Biochemist: The target is an RNA-binding protein from Cupriavidus.

Target sequence: MSRLMLTNVDPDATDDDIHAFLRKYGLPDSNILEHLEGDGSRPSVVLTYDDVDAETLHKFAERIHHMFWRGRELVADVMHDRFA

Starting antibody Fv: VH: QVQLQESGGGLVQPRGSLKLSCAASGFTFSLFAMNWVRQAPGKGLEWVARIELKGLGYATYYADSVRDRFTISRDDSQSMLYLQMNNLKTEDTGIYYCVRFVPGPDDDYWGQGTTLTVSS VL: DIQLTQSPSSLAVSAGEKVTMNCKSSQNLDDEYGDNNDLAWYRQKPGQSPKLLIYWVSKRASGVPDRFTGSGSGTDFTLTISSVQAEDLAVYYCKQGDYTTTFGGGTKLEIK

Structure prediction before any mutation:
Amino acid sequence: MSRLMLTNVDPDATDDDIHAFLRKYGLPDSNILEHLEGDGSRPSVVLTYDDVDAETLHKFAERIHHMFWRGRELVADVMHDRFA
Amino acid sequence: QVQLQESGGGLVQPRGSLKLSCAASGFTFSLFAMNWVRQAPGKGLEWVARIELKGLGYATYYADSVRDRFTISRDDSQSMLYLQMNNLKTEDTGIYYCVRFVPGPDDDYWGQGTTLTVSS
Amino acid sequence: DIQLTQSPSSLAVSAGEKVTMNCKSSQNLDDEYGDNNDLAWYRQKPGQSPKLLIYWVSKRASGVPDRFTGSGSGTDFTLTISSVQAEDLAVYYCKQGDYTTTFGGGTKLEIK
Repeated sequence: MSRLMLTNVDPDATDDDIHAFLRKYGLPDSNILEHLEGDGSRPSVVLTYDDVDAETLHKFAERIHHMFWRGRELVADVMHDRFA
Repeated sequence: QVQLQESGGGLVQPRGSLKLSCAASGFTFSLFAMNWVRQAPGKGLEWVARIELKGLGYATYYADSVRDRFTISRDDSQSMLYLQMNNLKTEDTGIYYCVRFVPGPDDDYWGQGTTLTVSS
Repeated sequence: DIQLTQSPSSLAVSAGEKVTMNCKSSQNLDDEYGDNNDLAWYRQKPGQSPKLLIYWVSKRASGVPDRFTGSGSGTDFTLTISSVQAEDLAVYYCKQGDYTTTFGGGTKLEIK
């Protein structure tokens, strides 16, 4: 499994809104979508893909990195395998 | 190096059929939606059809001018894109390009095109 | 369905001159937040396949010189060439696309 982190996501966007956006730009729906708590200034979501390797997920991230969505510039990063 | 090579064009009578092919190399074909775009002689570009990748159910989209007559398909194992064209009309005459559109910083890639002529 | 109308249909200028060409959409292409990630510009030199110049309204594709500038919002979009060179002889197309794609009719640029 591989995980993609989207940062600066509109906090009012639903999981369905996020998946519809991703589909528009050729990314499949994730198996799991998790919202990260934080200070609320740059909300994040973590998308877990069971059957997508990290190299493929980097290609997906490239498609949307720095894209403006719902008034915010997205940051898309493939996560490390470990948690700190 | 990315390459897209179209083939299968030719001369066909009205109401005839023809199948175009596009061989892709130099990239992971299965990760990209693929498109056909055509250009009538001395005219502008007209998008024809799009097919999505497997993770998006291979969803297909067509221009109104070709809907119900053309079928786009792909074979990811052979890195091939196809366009089945039925009930051809003279206005279908033109160069047909195989195209990978990529949003963001990567370049689009266009084939050289294959020519279809629909004439009595 | 969205239609893109380009103007002028053709123009001829001297090398070094500034050129502005327009693309008008039949529908507002911005989302409710004012963002547009679909509008692109292509250049087709004589005898060649089209090449991407501008994506997301204003971002230059790799290798595109900074004399090419895209701008606009809503229904009105502009491609500007600040100092035209002989190699810029081409037809220029705007494109938009979501699940379907539309090209404008093109603007032919000639160099005197």

Structural biologist: Every structure and binding effect here, however plausible, is computed rather than measured.

Biochemist: With each chain numbered sequentially, take heavy Leu53Ile and Leu56Asn in CDR-H2. Leu53 grazes target Gly26, and Leu56 rests on target Arg23. Do they improve complementarity?

Structural biologist: No, predicted binding is about unchanged, so the starting design remains the running best. Ile53 reaches target Pro28 and Asn56 keeps the Arg23 contact, while light Trp56 loses target His66. The gain and loss may cancel.

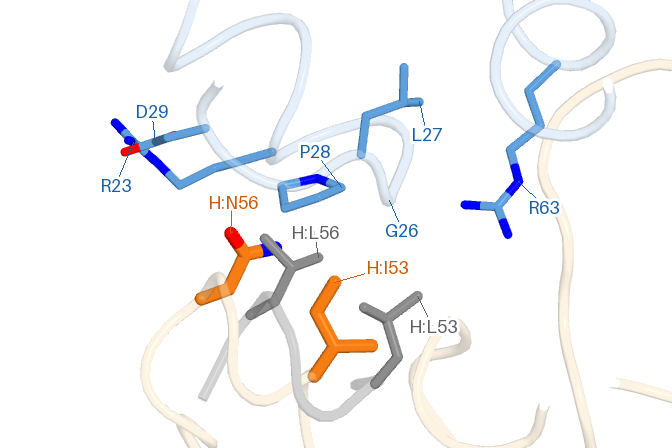
Heavy Leu53Ile and Leu56Asn near target Arg23, Gly26 and Pro28, with old side chains gray, new ones orange and target residues blue. In every panel, a dashed line is a polar contact in that particular model; only those that persist from model to model count as bonds in the text.

Biochemist: Heavy Gly55 skims target Pro28. Light Tyr33, in CDR-L1, lies against target Arg70 and Gly71, hydrogen-bonding to the arginine. Do heavy Gly55Leu and light Tyr33Phe make the binder stickier?

Structural biologist: Yes, stickier by prediction, and both carry forward. Leu55 covers target Pro28 and Phe60, while Phe33 stays on Arg70 without the hydrogen bond. Burying that nonpolar patch plausibly helps, though neither change is isolated.

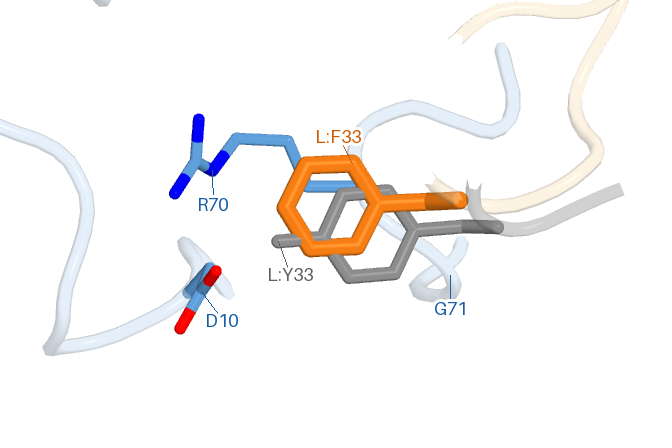
Light Tyr33Phe with target Asp10, Arg70 and Gly71.

Biochemist: Heavy Leu53 now contacts target Phe60, and light Asp98, in CDR-L3, meets target Lys24. Would heavy Leu53Pro with light Asp98Trp count as affinity-maturing?

Structural biologist: No, predicted affinity stays flat, and neither is kept. Trp98 lies along Lys24 and hydrogen-bonds to its backbone, but Pro53 has no lasting contact, perhaps offsetting that gain.

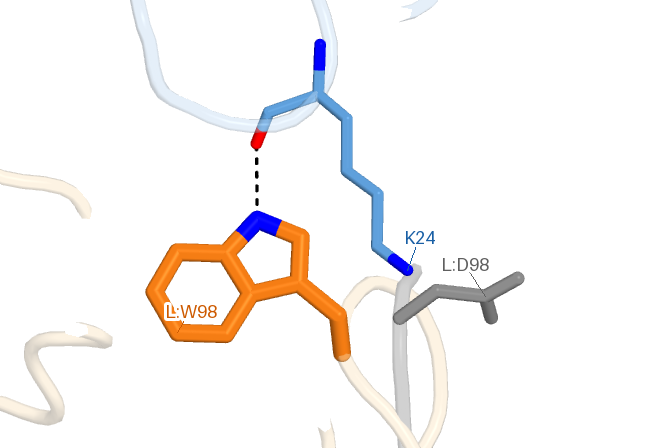
Light Asp98Trp beside target Lys24.

Biochemist: Light Asp35 touches target Phe68 and hydrogen-bonds to the backbone of target Arg70 and Gly71. Light Trp56, in CDR-L2, covers target His66 and Met67. If built, would light Asp35Trp with Trp56Arg beat the running best?

Structural biologist: Probably not; it is predicted to fall far short, with no reliable binding arrangement. Tryptophan cannot reproduce aspartate's hydrogen bonding to that loop, a possible cause, though the arginine may contribute.

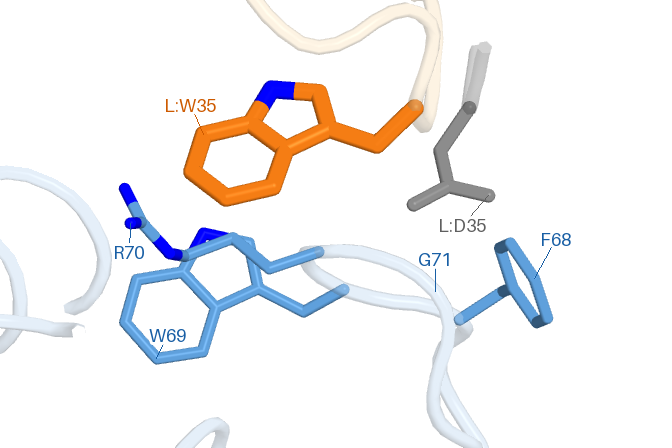
Light Asp35Trp with target Phe68, Trp69, Arg70 and Gly71.

Biochemist: Evaluate heavy Leu31Tyr, heavy Leu55Ser and light Asp31Gln. Leu31, in CDR-H1, touches target Thr56 and makes a backbone hydrogen bond with target Arg63. Leu55 covers target Pro28 and Phe60, and Asp31 brushes target Trp69 and Arg70.

Structural biologist: The variant probably underperforms the running best by a wide margin, and its placement is uncertain. Serine would offer less nonpolar cover and tyrosine might crowd the target helix, but I cannot separate the three.

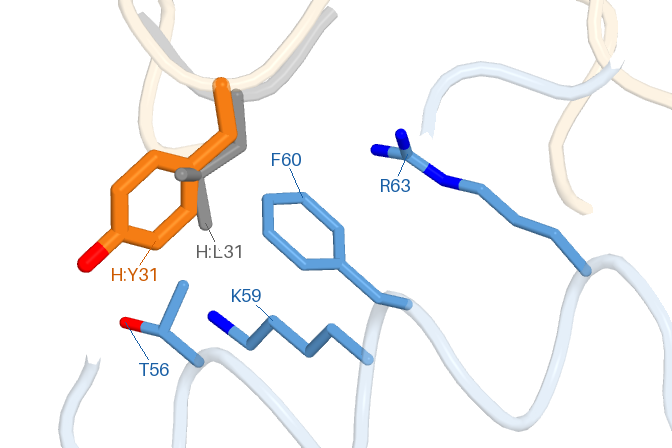
Heavy Leu31Tyr laid onto the earlier design's pose, with target Thr56, Lys59, Phe60 and Arg63.

Biochemist: Next to heavy Leu31, Phe32 only grazes target Arg63. Do heavy Leu31Ala and Phe32Tyr improve the fit?

Structural biologist: No, modelled binding is about the same, so neither stays. Ala31 loses target Thr56 but retains the backbone hydrogen bond, and Tyr32 merely skirts target Lys59 and Arg63. The leucine side chain seems dispensable.

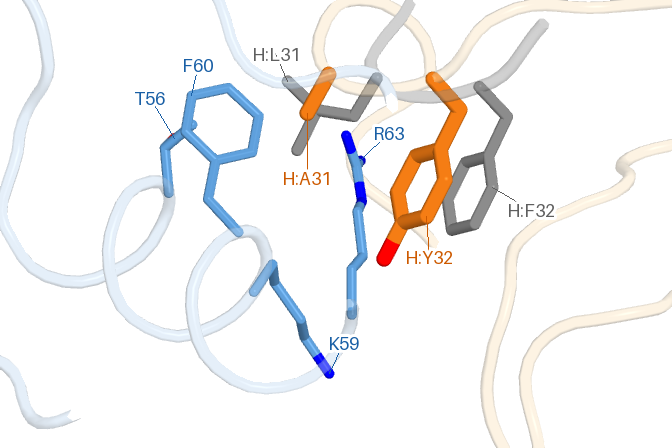
Heavy Leu31Ala and Phe32Tyr with target Thr56, Lys59, Phe60 and Arg63.

Biochemist: Heavy Leu56 sits on target Gly26 and Pro28, and light Phe33 on target Arg70. Do heavy Leu56Trp and light Phe33Asp make it stickier?

Structural biologist: No, it is expected to be far less sticky, and no dependable complex emerges. Tryptophan may be too bulky for that loop, while aspartate removes the ring from Arg70. Either could be responsible.

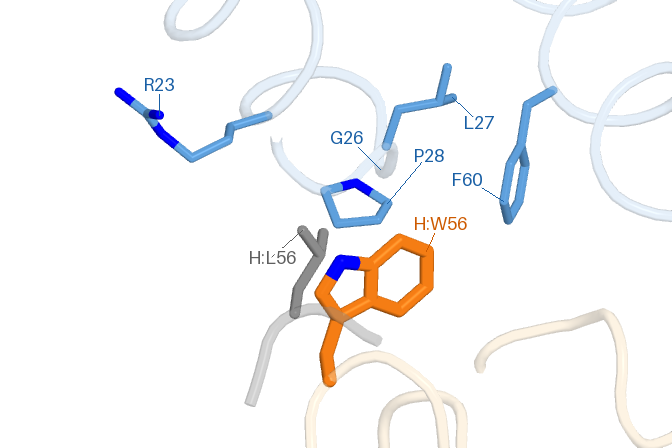
Heavy Leu56Trp with target Arg23, Gly26, Pro28 and Phe60.

Biochemist: Light Asp38, in CDR-L1, forms a salt bridge with target Lys24. Would light Asp38Phe mature affinity?

Structural biologist: No, it sharply erodes predicted affinity, leaving no trustworthy pose. This single change replaces the lysine's charge partner with a bulky nonpolar ring, suggesting that the salt bridge is an anchor.

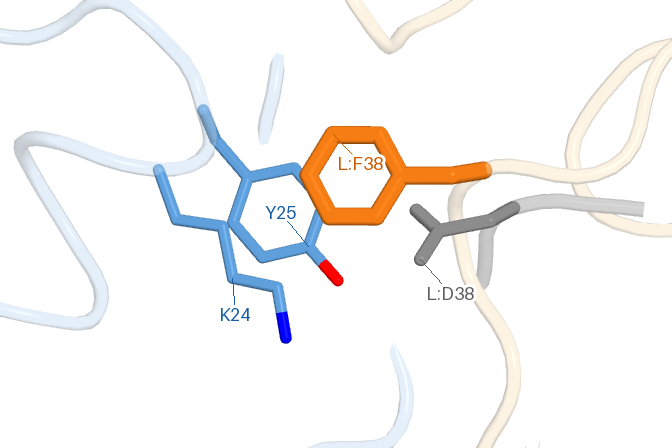
Light Asp38Phe with target Lys24 and Tyr25.

Biochemist: Heavy Leu53 still contacts target Phe60, and light Trp56 target His66 and Met67. Would a variant with heavy Leu53Ser and light Trp56Ser beat the running best?

Structural biologist: Most likely, yes, according to the predictions, and it becomes the running best. Ser53 just brushes target Gly26, Ser56 has no persistent contact, and heavy Phe32 settles against target Arg63. With more contact lost than gained, the interface doesn't explain the improvement.

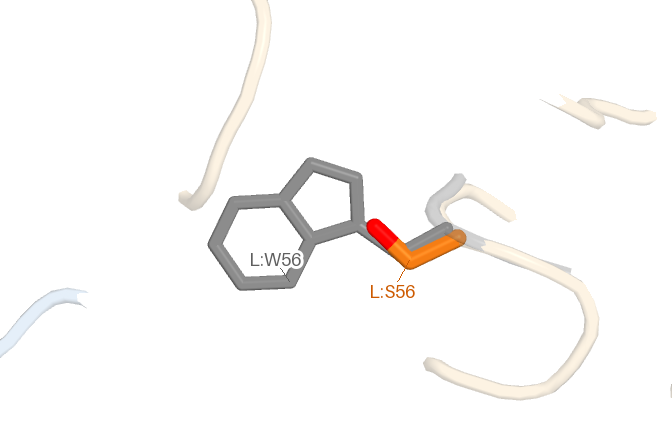
Light Trp56Ser, with the old binder laid onto the new pose and no target residue close enough to draw.

Biochemist: Evaluate heavy Leu55Gly with light Phe33Tyr and Val57Ala. Leu55 rests on target Phe60, Phe33 on target Arg70, and Val57 makes no regular target contact.

Structural biologist: It probably underperforms badly, with no convincing pose predicted. Reversing the earlier successful pair may uncover Phe60, although Val57Ala could also disturb the binder itself.

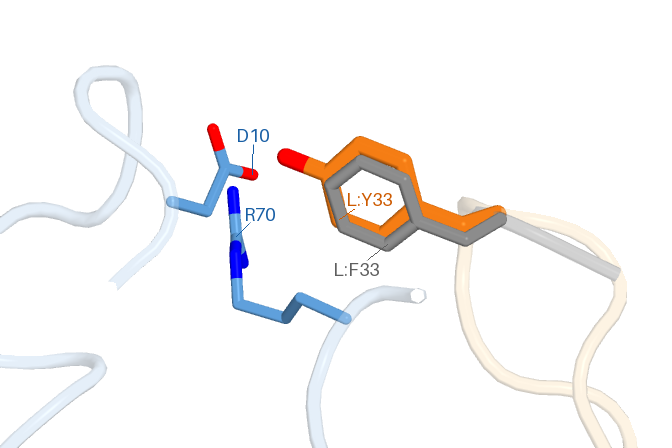
Light Phe33Tyr laid onto the earlier design's pose, with target Asp10 and Arg70.

Biochemist: Heavy Leu31 now lies against target Thr56, Lys59 and Phe60. Heavy Gly104, in CDR-H3, skims target Met67. Do heavy Leu31Ser and Gly104Asn improve complementarity?

Structural biologist: No, computed binding holds about level, and we keep neither. Ser31 hardly reaches the helix, and Asn104 only grazes target Glu62 and Arg63. Heavy Phe32 picks up Lys59, perhaps compensating for the smaller neighbor.

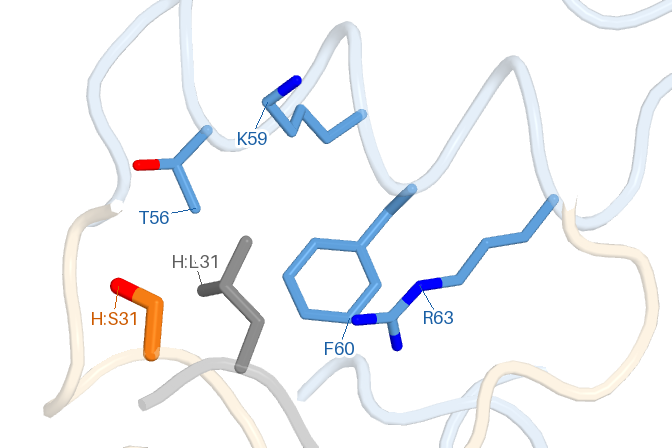
Heavy Leu31Ser with target Thr56, Lys59, Phe60 and Arg63.

Biochemist: Heavy Pro105, also in CDR-H3, has only glancing contact with target Met67. Does heavy Pro105Val make the binder stickier?

Structural biologist: Yes, it is predicted to be stickier, and it carries forward. Val105 nestles against target Tyr25 and Arg63, while heavy Pro103 releases Tyr25. A branched nonpolar side chain probably suits the ring and the arginine's hydrocarbon stem, and removing proline may let the loop adjust.

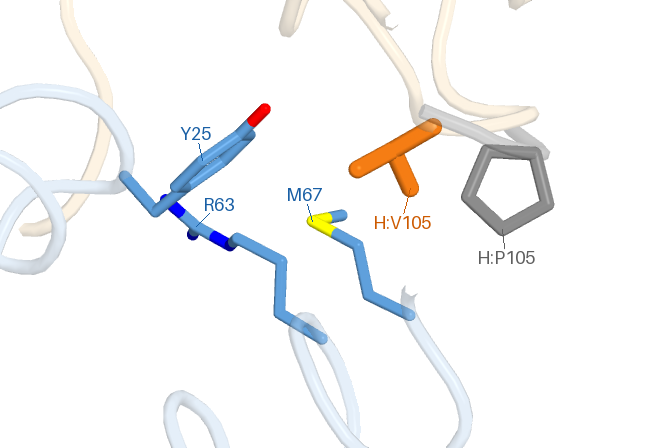
Heavy Pro105Val with target Tyr25, Arg63 and Met67.

Biochemist: Light Phe33 remains against target Arg70. Is light Phe33Asn an affinity-maturing change?

Structural biologist: No, it erodes modelled affinity. Asn33 scarcely reaches target Asp10 and Arg70, and light Asn37 loses its hydrogen bond to the backbone of target Phe68. A small amide probably cannot replace the ring's broad face.

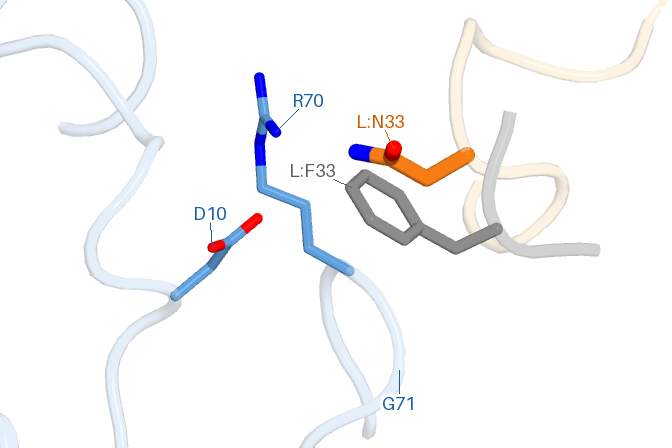
Light Phe33Asn with target Asp10, Arg70 and Gly71.

Biochemist: Assuming light Phe33Glu were built, replacing that same ring on target Arg70, would it beat the running best?

Structural biologist: Probably not; predicted binding falls short. Glu33 still contacts Arg70 but brings negative charge close to target Asp10. Repulsion may add to the cost of losing the ring, which could otherwise make a cation-pi interaction.

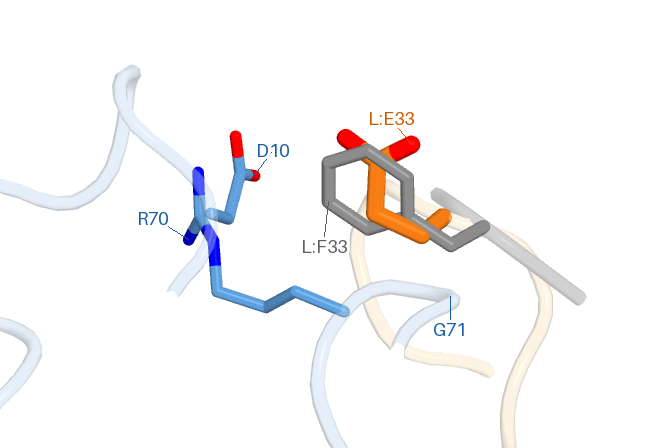
Light Phe33Glu with target Asp10, Arg70 and Gly71.

Biochemist: Evaluate heavy Pro103Tyr with light Ser56Trp and Asp98Trp. Pro103 now just brushes target Tyr25, Ser56 has no consistent contact, and Asp98 meets target Lys24.

Structural biologist: It probably outperforms the running best in predicted binding, and all three are kept. Tyr103 lies against target Tyr25 and Arg63 and hydrogen-bonds to the backbone of target Gly26. Trp98 contacts Lys24 and Tyr25, bonding to the lysine's backbone, and Trp56 returns to target Met67. Aromatics that both bury surface and hydrogen-bond plausibly help, but none earns the credit alone.

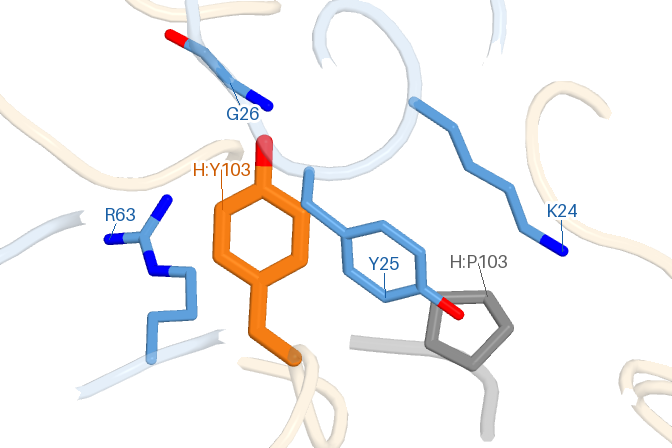
Heavy Pro103Tyr, with the old binder laid onto the new pose, beside target Lys24, Tyr25, Gly26 and Arg63.

Biochemist: Heavy Thr28, in CDR-H1, hydrogen-bonds to target Lys59. Heavy Leu56 spans target Arg23, Gly26 and Pro28, and light Trp98 holds target Lys24 and Tyr25. Do heavy Thr28Gln, heavy Leu56Thr and light Trp98Glu improve complementarity?

Structural biologist: No, predicted binding worsens greatly. Gln28 loses the hydrogen bond, Thr56 keeps only Gly26, and Glu98 touches Lys24 without the backbone bond. Heavy Tyr103 also loses its bond to Gly26. The combined losses probably explain the drop.

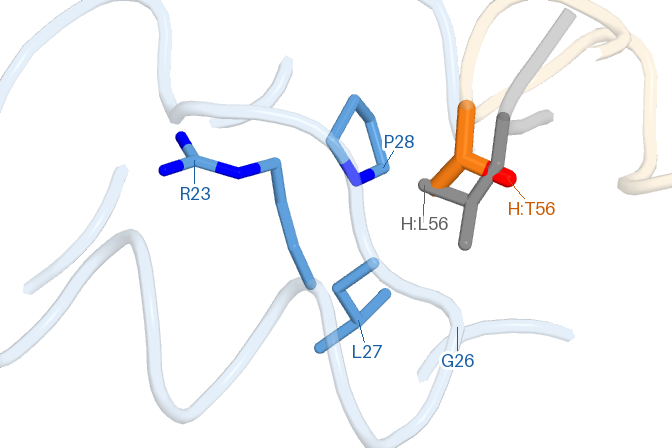
Heavy Leu56Thr with target Arg23, Gly26, Leu27 and Pro28.

Biochemist: Light Tyr99, in CDR-L3, grazes target Arg23 and Lys24. Does light Tyr99Trp make it stickier?

Structural biologist: No, it is predicted to be about equally sticky, so it isn't kept. Trp99 leans on Lys24, but heavy Asp106 loses a salt bridge with target Arg63, possibly an even trade.

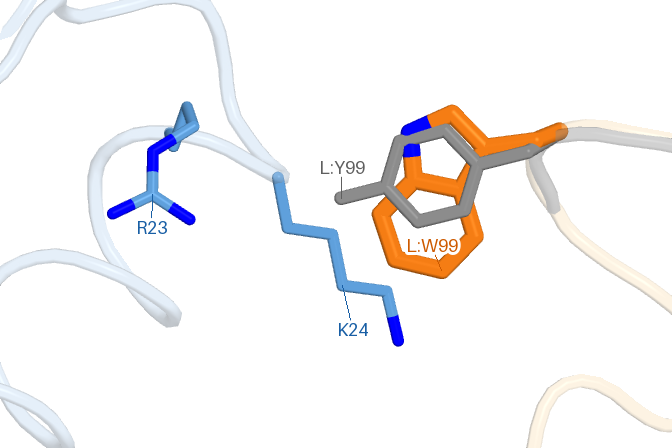
Light Tyr99Trp with target Arg23 and Lys24.

Biochemist: Which design is best overall?

Structural biologist: The one with heavy Leu53Ser, Gly55Leu, Pro103Tyr and Pro105Val, plus light Tyr33Phe and Asp98Trp. Light Trp56 is back as it began. Its interface is modelled with confidence, and its predicted binding is far better than the starting design's.

Final sequence: VH: QVQLQESGGGLVQPRGSLKLSCAASGFTFSLFAMNWVRQAPGKGLEWVARIESKLLGYATYYADSVRDRFTISRDDSQSMLYLQMNNLKTEDTGIYYCVRFVYGVDDDYWGQGTTLTVSS VL: DIQLTQSPSSLAVSAGEKVTMNCKSSQNLDDEFGDNNDLAWYRQKPGQSPKLLIYWVSKRASGVPDRFTGSGSGTDFTLTISSVQAEDLAVYYCKQGWYTTTFGGGTKLEIK

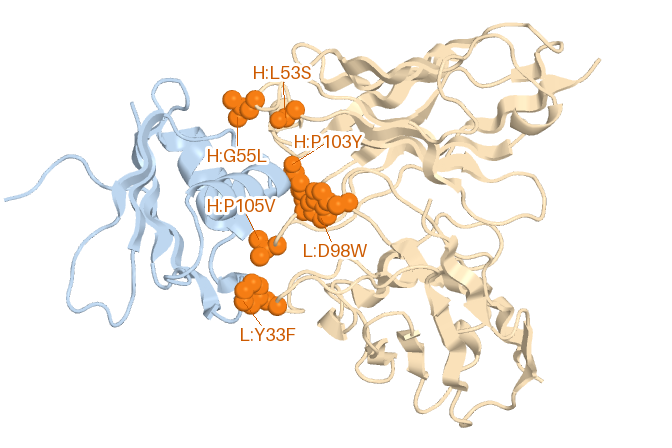
The whole final complex, target pale blue and binder pale orange, with side chains that differ from the start as orange spheres.

Biochemist: What does this target want from a binder?

Structural biologist: The predictions favor aspartate at light 38 for target Lys24, an aromatic ring at light 33 for target Arg70, and a branched nonpolar residue at heavy 105 by target Arg63. Single changes support each.

With less direct evidence, they favor leucines at heavy 55 and 56 over target Pro28, Phe60 and Arg23, and hydrogen-bonding aromatics at heavy 103 and light 98 around target Tyr25. Light Asp35 grips the target's Arg70 loop, heavy Asp106 pairs with Arg63, and heavy Thr28 bonds to target Lys59. Heavy 31 and 53 tolerate small side chains.

They argue against breaking the Lys24 salt bridge or putting an amide or acid at light 33, near target Asp10. Tryptophan at light 35 or heavy 56 is also suspect, though each appears only alongside another change.